Mutating a nanobody against a DUF1027 domain protein

The target, a DUF1027 domain-containing protein from Bacillota: MIVSRYRYQVVKTHLVEFDEELFYQKLTEILEKYDVIVGDFSGGQLRLKGFYYNERKNVPLDLKCVTIPEYIAEYCAYGCPYYVVEKIVPKQHSEEWTTSKK

The starting nanobody (VHH): QVQLVESGGGLVQAGGSLRLSCAASGFTFDKSLVWWYRQAPGKEREWVAAIFTGTGDTWYADSVKGRFTISRDNAKNTVYLQMNSLKPEDTAVYYCNVAVQKDFIDVERYWGQGTQVTVSA

Predicted complex (target, then binder):
């Protein structure tokens, strides 16, 4: 059993149903830092790629959500199955968000 | 209706400077990713610089780092490209491009008409 401190909501599927068990099996601690995850089956097995919300500061340009269609086109062309999931942020009161100014 | 209009191109000697403008309308400007691209004769179009208008974060191609500066003025819906220390290899038509994102997979890209920059030796 794989335990994650985050839950994810499916926001898009293409030619595949979201397999929650497989997703959490492949989810890594590094991937949990991203806001949005694209899962694709272009190589026959689930591959996960993380992206940040466009509003996040100091992130690489090619990891912003606006670049997801280009990622899909580059790696998932010709009807490759994929889905997009969004990390559910449980609280607006996180100290990480409220302590940005001192 | 999305519109992008570039201006500020021209002829300049090597070592000189130009400032390009990209005036935008027809979309929510202050949360947009805007790129400058260029295309030299016989070459493929390449990106040069990008800015996220919401935060002011910027990115540059290696070939222009330290010489070009992208900026925005959200009150005027305008993105600028300040080009310094120009070289003949910077000669190209310069285009601005905006990505308008409706959802994670629905992104529309719009292009301006381009403005010619010519750098003489």
């Amino acid at each position: 059993m794989i335990v994650s401190r985050y839950r994810y909501q499916v926001v898009k599927t293409h030619l595949v149903e979201f397999d929650e068990e497989l997703f959490y099996q492949k989810l890594t601690e590094i991937l949990e830092k991203y806001d949005v995850i694209v899962g694709d089956f272009s190589g026959g097995q689930l591959r996960l790629k993380g992206f940040y919300y466009n509003e996040r500061k100091n992130v690489p340009l090619d990891l912003k959500c606006v670049t997801i269609p280009e990622y899909i086109a580059e790696y998932c062309a010709y009807g490759c199955p994929y889905y997009v999931v969004e990390k559910i942020v449980p609280k607006q009161h996180s100290e990480e968000w409220t302590t940005s100014k001192k | 209706q999305v519109q992008l209009v570039e201006s500020g191109g021209g002829l300049v000697q090597a070592g000189g400077s130009l400032r390009l403008s990209c005036a935008a309308s027809g979309f929510t400007f202050d949360k947009s990713l805007v790129w400058w691209y260029r295309q030299a004769p016989g070459k493929e179009r390449e990106w040069v610089a990008a800015i996220f208008t919401g935060t002011g974060d910027t990115w540059y191609a290696d070939s222009v780092k330290g010489r070009f500066t992208i900026s925005r003025d959200n009150a005027k819906n305008t993105v600028y490209l300040q080009m310094n220390s120009l070289k003949p290899e910077d000669t190209a038509v310069y285009y601005c491009n905006v990505a308008v994102q409706k959802d994670f997979i629905d992104v529309e890209r719009y292009w301006g008409q381009g403005t010619q920059v010519t750098v003489s030796a």

The site includes the target's loop residues Y53 to P60 and K64, its helical residues L61, C65, V66, I68 and E70, and its strand residues V11, K12, V36 and E86. Numbering is sequential along each chain, not by an antibody scheme. All structures, and all verdicts on whether binding rises, falls or holds, are computed rather than measured.

Each step mutates the nanobody and compares it with the reference, the best design so far.

Q: In step 1, CDR3 residue V107 rests against the target's V66 and P69. What does V107A do?

A: It is expected to reduce affinity sharply, and no reliable binding pose emerges. Alanine is probably too short to cover this nonpolar patch.

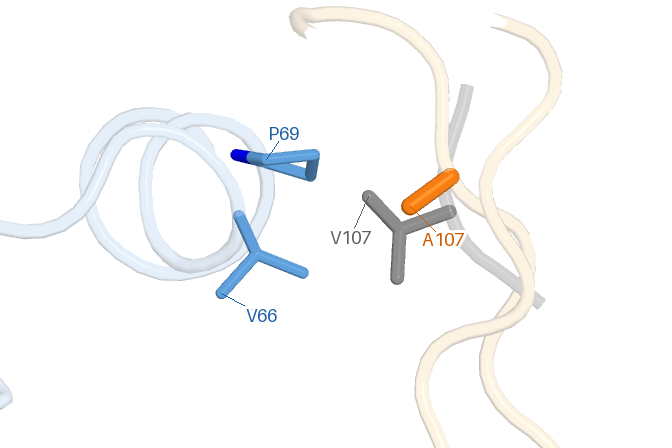
V107A beside the target's V66 and P69, with the old side chain gray, the new one orange and target residues blue. Dashes in these pictures mark polar contacts in a single prediction; the description keeps to bonds found in a majority of the models.

Q: Step 2 is D30S+F104R. D30 in CDR1 has no steady contact, while F104 in CDR3 sits among the target's V11, V36, Y53, C65, I68, V84 and E86. How does the pair fare?

A: The modelled interface deteriorates greatly, leaving no dependable pose. A charge in this mostly hydrophobic pocket may be hard to accommodate with the surrounding loop unchanged, though neither mutation is tested alone.

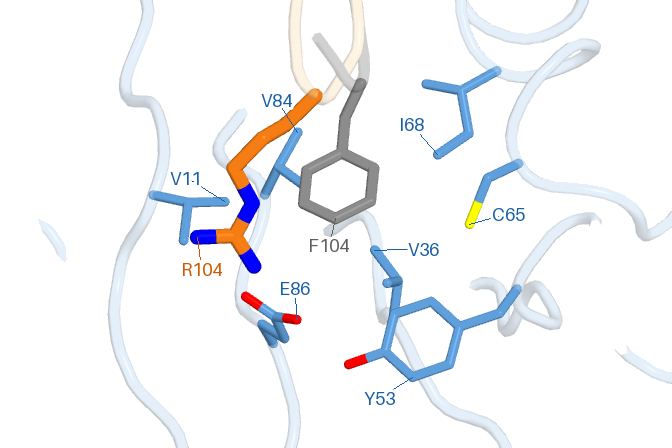
F104R laid onto the earlier design's pose, among target residues including V11, V36, Y53 and I68.

Q: Step 3 is F52Y+V107Y. F52 in CDR2 lies against the target's N54 and E55, and V107 against its V66 and P69. What follows?

A: Predicted affinity is about unchanged, so the reference stays. Both tyrosines keep the old contacts, and Y52 adds a hydrogen bond to E55 and Y107 one to N54. The nanobody's I105 gains the target's I68 and V84, but its Q101 loses hydrogen bonds to N54 and the backbone of C65 and V66. Gains and losses may cancel.

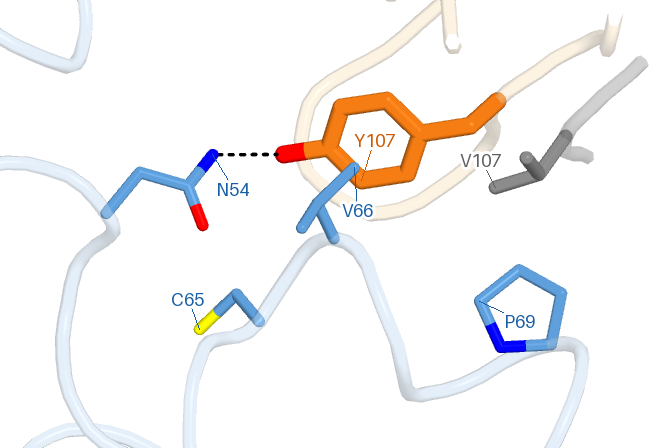
V107Y with the target's N54, C65, V66 and P69.

Q: Step 4 is T53A+Q101F. The nanobody's T53 in CDR2 has no steady contact. Q101 in CDR3 touches the target's V66 and hydrogen-bonds to N54 and the backbone of C65 and V66. What happens?

A: A large drop in affinity is expected, and the nanobody cannot be placed with confidence. Phenylalanine cannot make glutamine's hydrogen bonds, which plausibly matters in this arrangement of CDR3. T53A may also contribute.

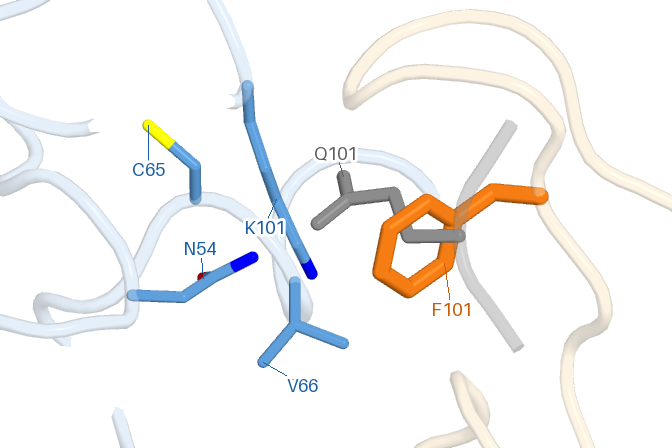
Q101F near the target's N54, C65 and V66.

Q: W35, in CDR1, touches the target's L61. What comes of W35Y in step 5?

A: The modelled interface improves, and this design becomes the reference. Y35 still touches L61, and the nanobody's W47 now reaches it too. The smaller ring may let the leucine settle closer to both aromatics.

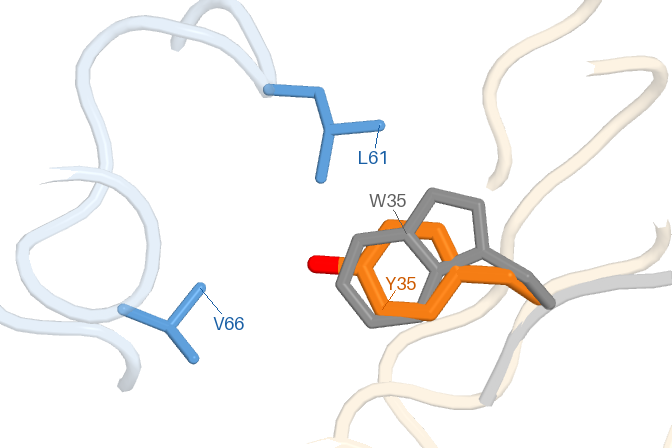
W35Y with the target's L61 and V66.

Q: Step 6 is K31R+F104R. K31 in CDR1 has no steady contact, and F104 fills the pocket around the target's V11, V36 and Y53. What is the result?

A: Affinity is expected to fall steeply, with no trustworthy pose. K31R preserves the charge, so suspicion again falls on removing the pocket's hydrophobic occupant, without proof.

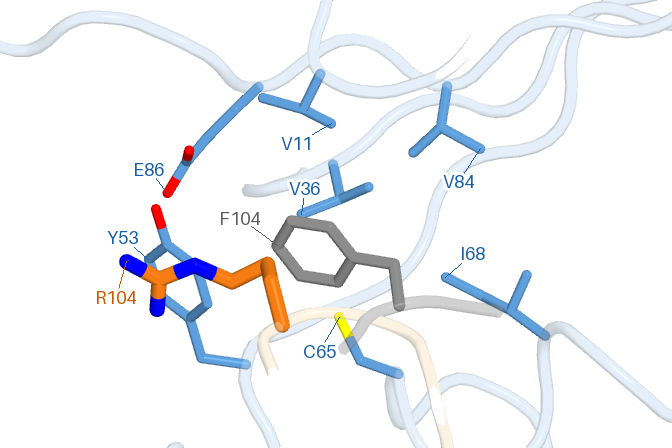
F104R overlaid on the earlier pose, with the target's V11, V36, Y53 and neighbours.

Q: Step 7 is L33I+F104R. In the reference, L33 in CDR1 touches the target's K64 and V66, and F104 occupies its pocket. How does this compare?

A: The modelled interface deteriorates badly. I33 meets L61 and V66, while R104 retains only Y53. The nanobody's I105 picks up the target's V11 and V84, but Q101 loses its bonds to the target backbone and D57 stops leaning on K57. CDR3 seems to rearrange without recovering what it gives up.

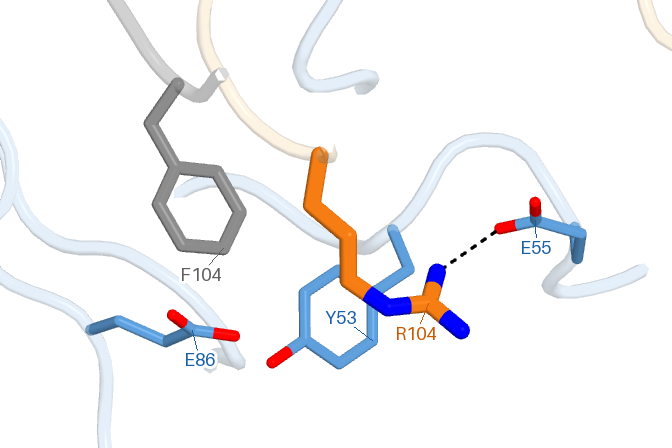
F104R with the target's Y53, E55 and E86, the old binder laid onto the new pose.

Q: Step 8 is L33I+Q101F. L33 contacts the target's K64 and V66, and Q101 bonds to its N54, C65 and V66. What do these mutations do?

A: They are expected to reduce affinity. I33 again meets L61 and V66, but F101 only touches N54. The nanobody's F104 loses I68 and V84, and I105 trades K12 for V11. Without glutamine's bonds, F104 apparently sits less fully in the pocket.

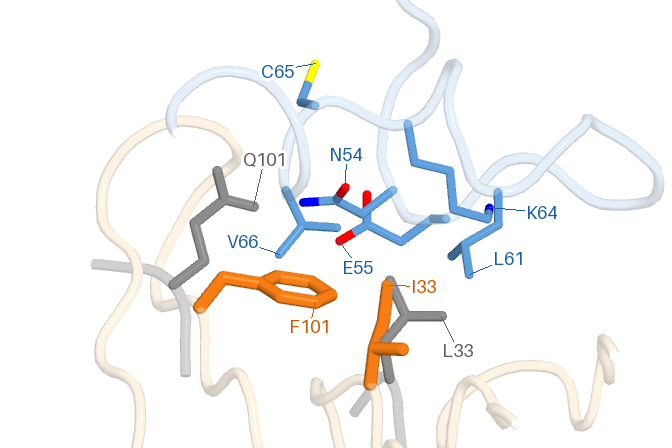
L33I and Q101F with the target's N54, L61, K64, C65 and V66.

Q: Step 9 is T55Q+V107F. T55 in CDR2 leans on the target's K57, and V107 on its V66 and P69. Which way does it go?

A: The modelled interface deteriorates. Q55 keeps K57, F107 adds C65 to valine's contacts, and the nanobody's I105 gains V84. Yet Q101 loses its hydrogen bonds, as it did alongside Y107. A ring at 107 may crowd the glutamine, here without supplying a bond of its own, though T55Q could share the blame.

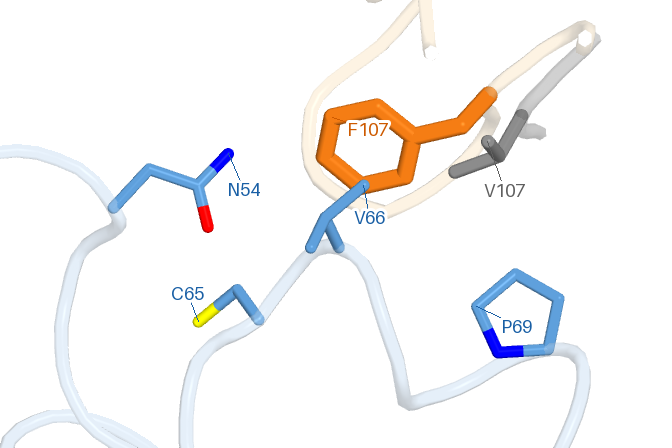
V107F with the target's N54, C65, V66 and P69.

Q: Step 10 is L33I+D106F. L33 touches the target's K64 and V66, while D106 in CDR3 has no steady contact. What is predicted?

A: The pair is expected to enhance affinity, so the reference now carries L33I+W35Y+D106F. I33 touches L61 and V66, a nonpolar setting suited to isoleucine, and F106 just grazes P69. These small shifts explain little, and the credit cannot be divided between the mutations.

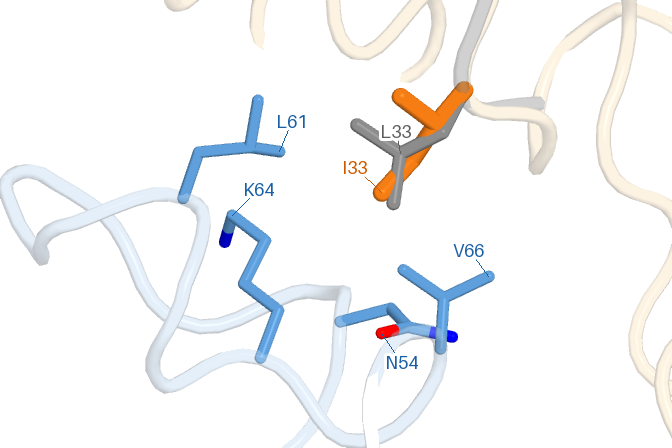
L33I with the target's N54, L61, K64 and V66.

Q: Q101 still hydrogen-bonds to the target's N54 and the backbone of C65 and V66. What does Q101F alone do in step 11?

A: The modelled interface deteriorates markedly. F101 touches only N54, and although the nanobody's I105 gains V11, F104 again loses I68 and V84. This isolates the mutation and suggests that glutamine helps keep a phenylalanine at 104 seated.

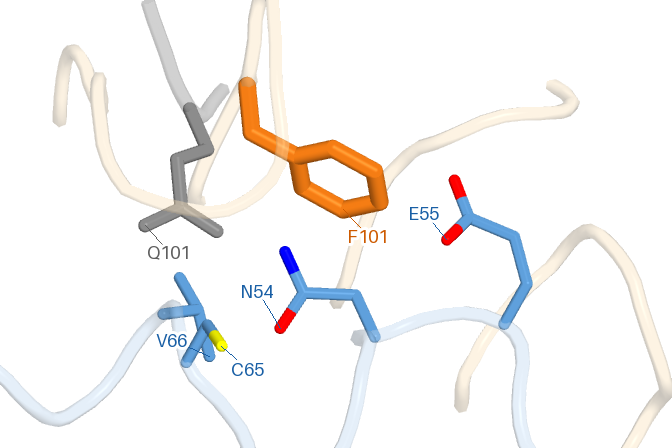
Q101F with the target's N54, E55, C65 and V66.

Q: F52 lies against the target's N54 and E55. How does F52D fare in step 12?

A: Lower affinity is expected. D52 forms a salt bridge with K64, which the nanobody's I33 now also touches, but the ring's contacts vanish and F104 loses Y53. An exposed ion pair probably does not repay the lost aromatic packing.

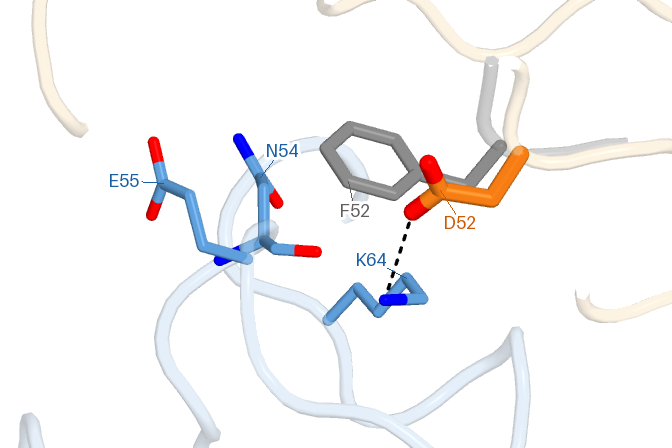
F52D with the target's N54, E55 and K64.

Q: Step 13 is D57S+D103A. D57 in CDR2 touches the target's K57 and hydrogen-bonds to the backbone of N58, while D103 in CDR3 only brushes K12. What happens?

A: Predicted affinity drops heavily, and no convincing pose is found. Both mutations remove a negative charge near a target lysine, and serine may not reach the N58 backbone. Either could be responsible.

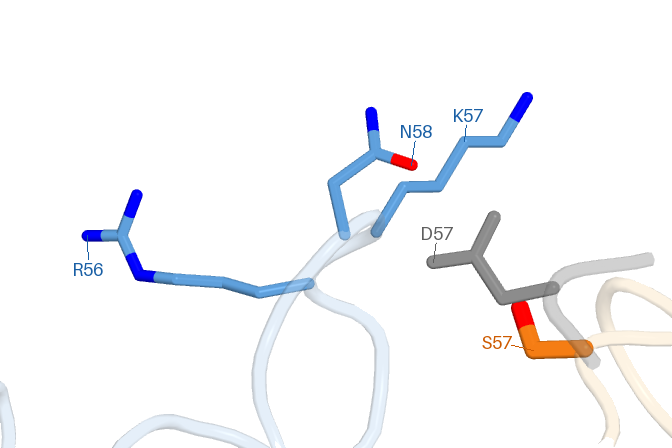
D57S with the target's R56, K57 and N58.

Q: R109 in CDR3 forms a salt bridge with the target's E70. What does R109K do in step 14?

A: It is expected to reduce affinity greatly. K109 keeps the salt bridge, and the only loss is the contact between the nanobody's F104 and the target's I68. The contacts do not explain so large an effect.

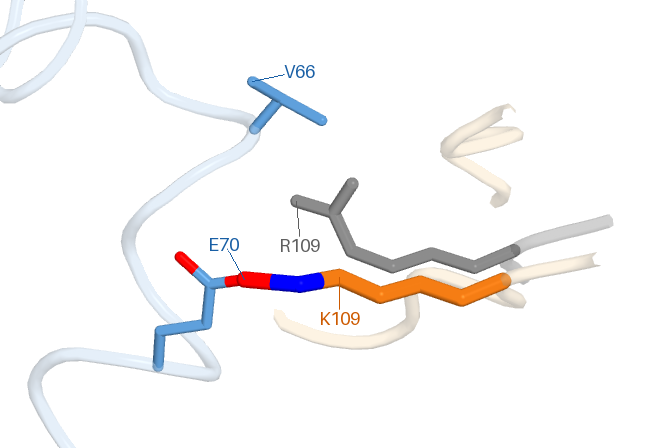
R109K with the target's V66 and E70.

Q: Step 15 is D57Y+V107L. D57 engages the target's K57 and N58 backbone, and V107 covers its V66 and P69. What is the outcome?

A: The modelled interface deteriorates strongly. Y57 touches K57 and N58 and hydrogen-bonds to N58, though no longer to its backbone. L107 keeps valine's contacts, and the nanobody's Q101 packs less against C65. Losing aspartate beside a basic loop is a possible cause, as in step 13, but the mutations are not separated.

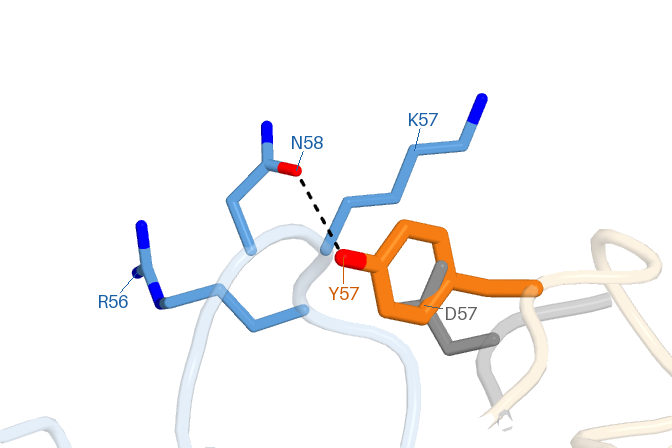
D57Y with the target's R56, K57 and N58.

Q: Step 16 is Q101F+F104R. Q101 bonds to the target's N54, C65 and V66, and F104 fills the pocket around its V11, V36 and Y53. How does this combination fare?

A: It is expected to enhance affinity greatly, and it becomes the reference. The pose shifts. F101 lies against N54 and E55, while R104 rests on Y53 and uses its backbone to hydrogen-bond with N54. The nanobody's I105 gains V11 and V36, taking over part of the pocket, and I33 gains K64. F52 lets go of N54, and V107 of P69.

Q101F alone was harmful on this same reference, so its effect depends on F104R. Plausibly, Q101 and F104 support one arrangement of CDR3, and replacing both permits another. F104R is never tested alone, so its separate effect remains unknown.

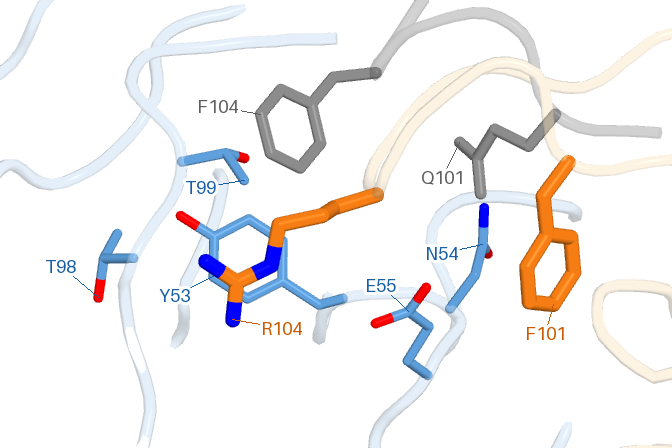
Q101F and F104R with the target's Y53, N54 and E55, the old binder laid onto the new pose.

The best design overall carries L33I+W35Y+Q101F+F104R+D106F. Its modelled interface is confident and far better than that of the start.

Its sequence is: QVQLVESGGGLVQAGGSLRLSCAASGFTFDKSIVYWYRQAPGKEREWVAAIFTGTGDTWYADSVKGRFTISRDNAKNTVYLQMNSLKPEDTAVYYCNVAVFKDRIFVERYWGQGTQVTVSA

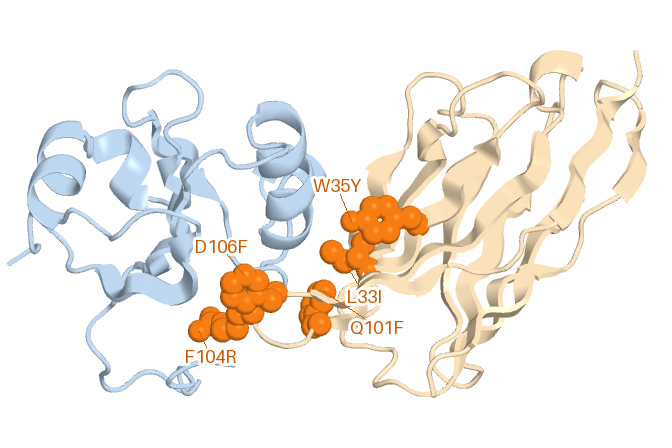
The whole final complex, with the target pale blue, the nanobody pale orange and side chains that differ from the start as orange spheres.

For this target, the predictions favor a hydrophobic CDR3 side chain at the pocket formed by V11, V36, Y53 and C65. F104 supplies it at first, and I105 does in the best design, with F106 alongside on the target's V11 and K12. Nanobody positions 101 and 104 are best chosen together: glutamine with phenylalanine or, better here, phenylalanine with arginine, which engages the target's Y53 to E55.

The predictions also favor nonpolar cover for the target's L61 and V66 from I33, W59 and V107, tyrosine over tryptophan at 35, and an aromatic at 52. Around the edge, the best design sets the nanobody's D57 against the target's K57 and N58 backbone, R109 against E70, and K31 against E55, while W59 bonds to the V59 backbone.

Judged in the earlier pose, the changes to avoid are alanine at 107, aspartate at 52, lysine at 109, and changing only one of 101 and 104. Replacing D57 or enlarging V107 brought no predicted gain, though both were tried only alongside other mutations.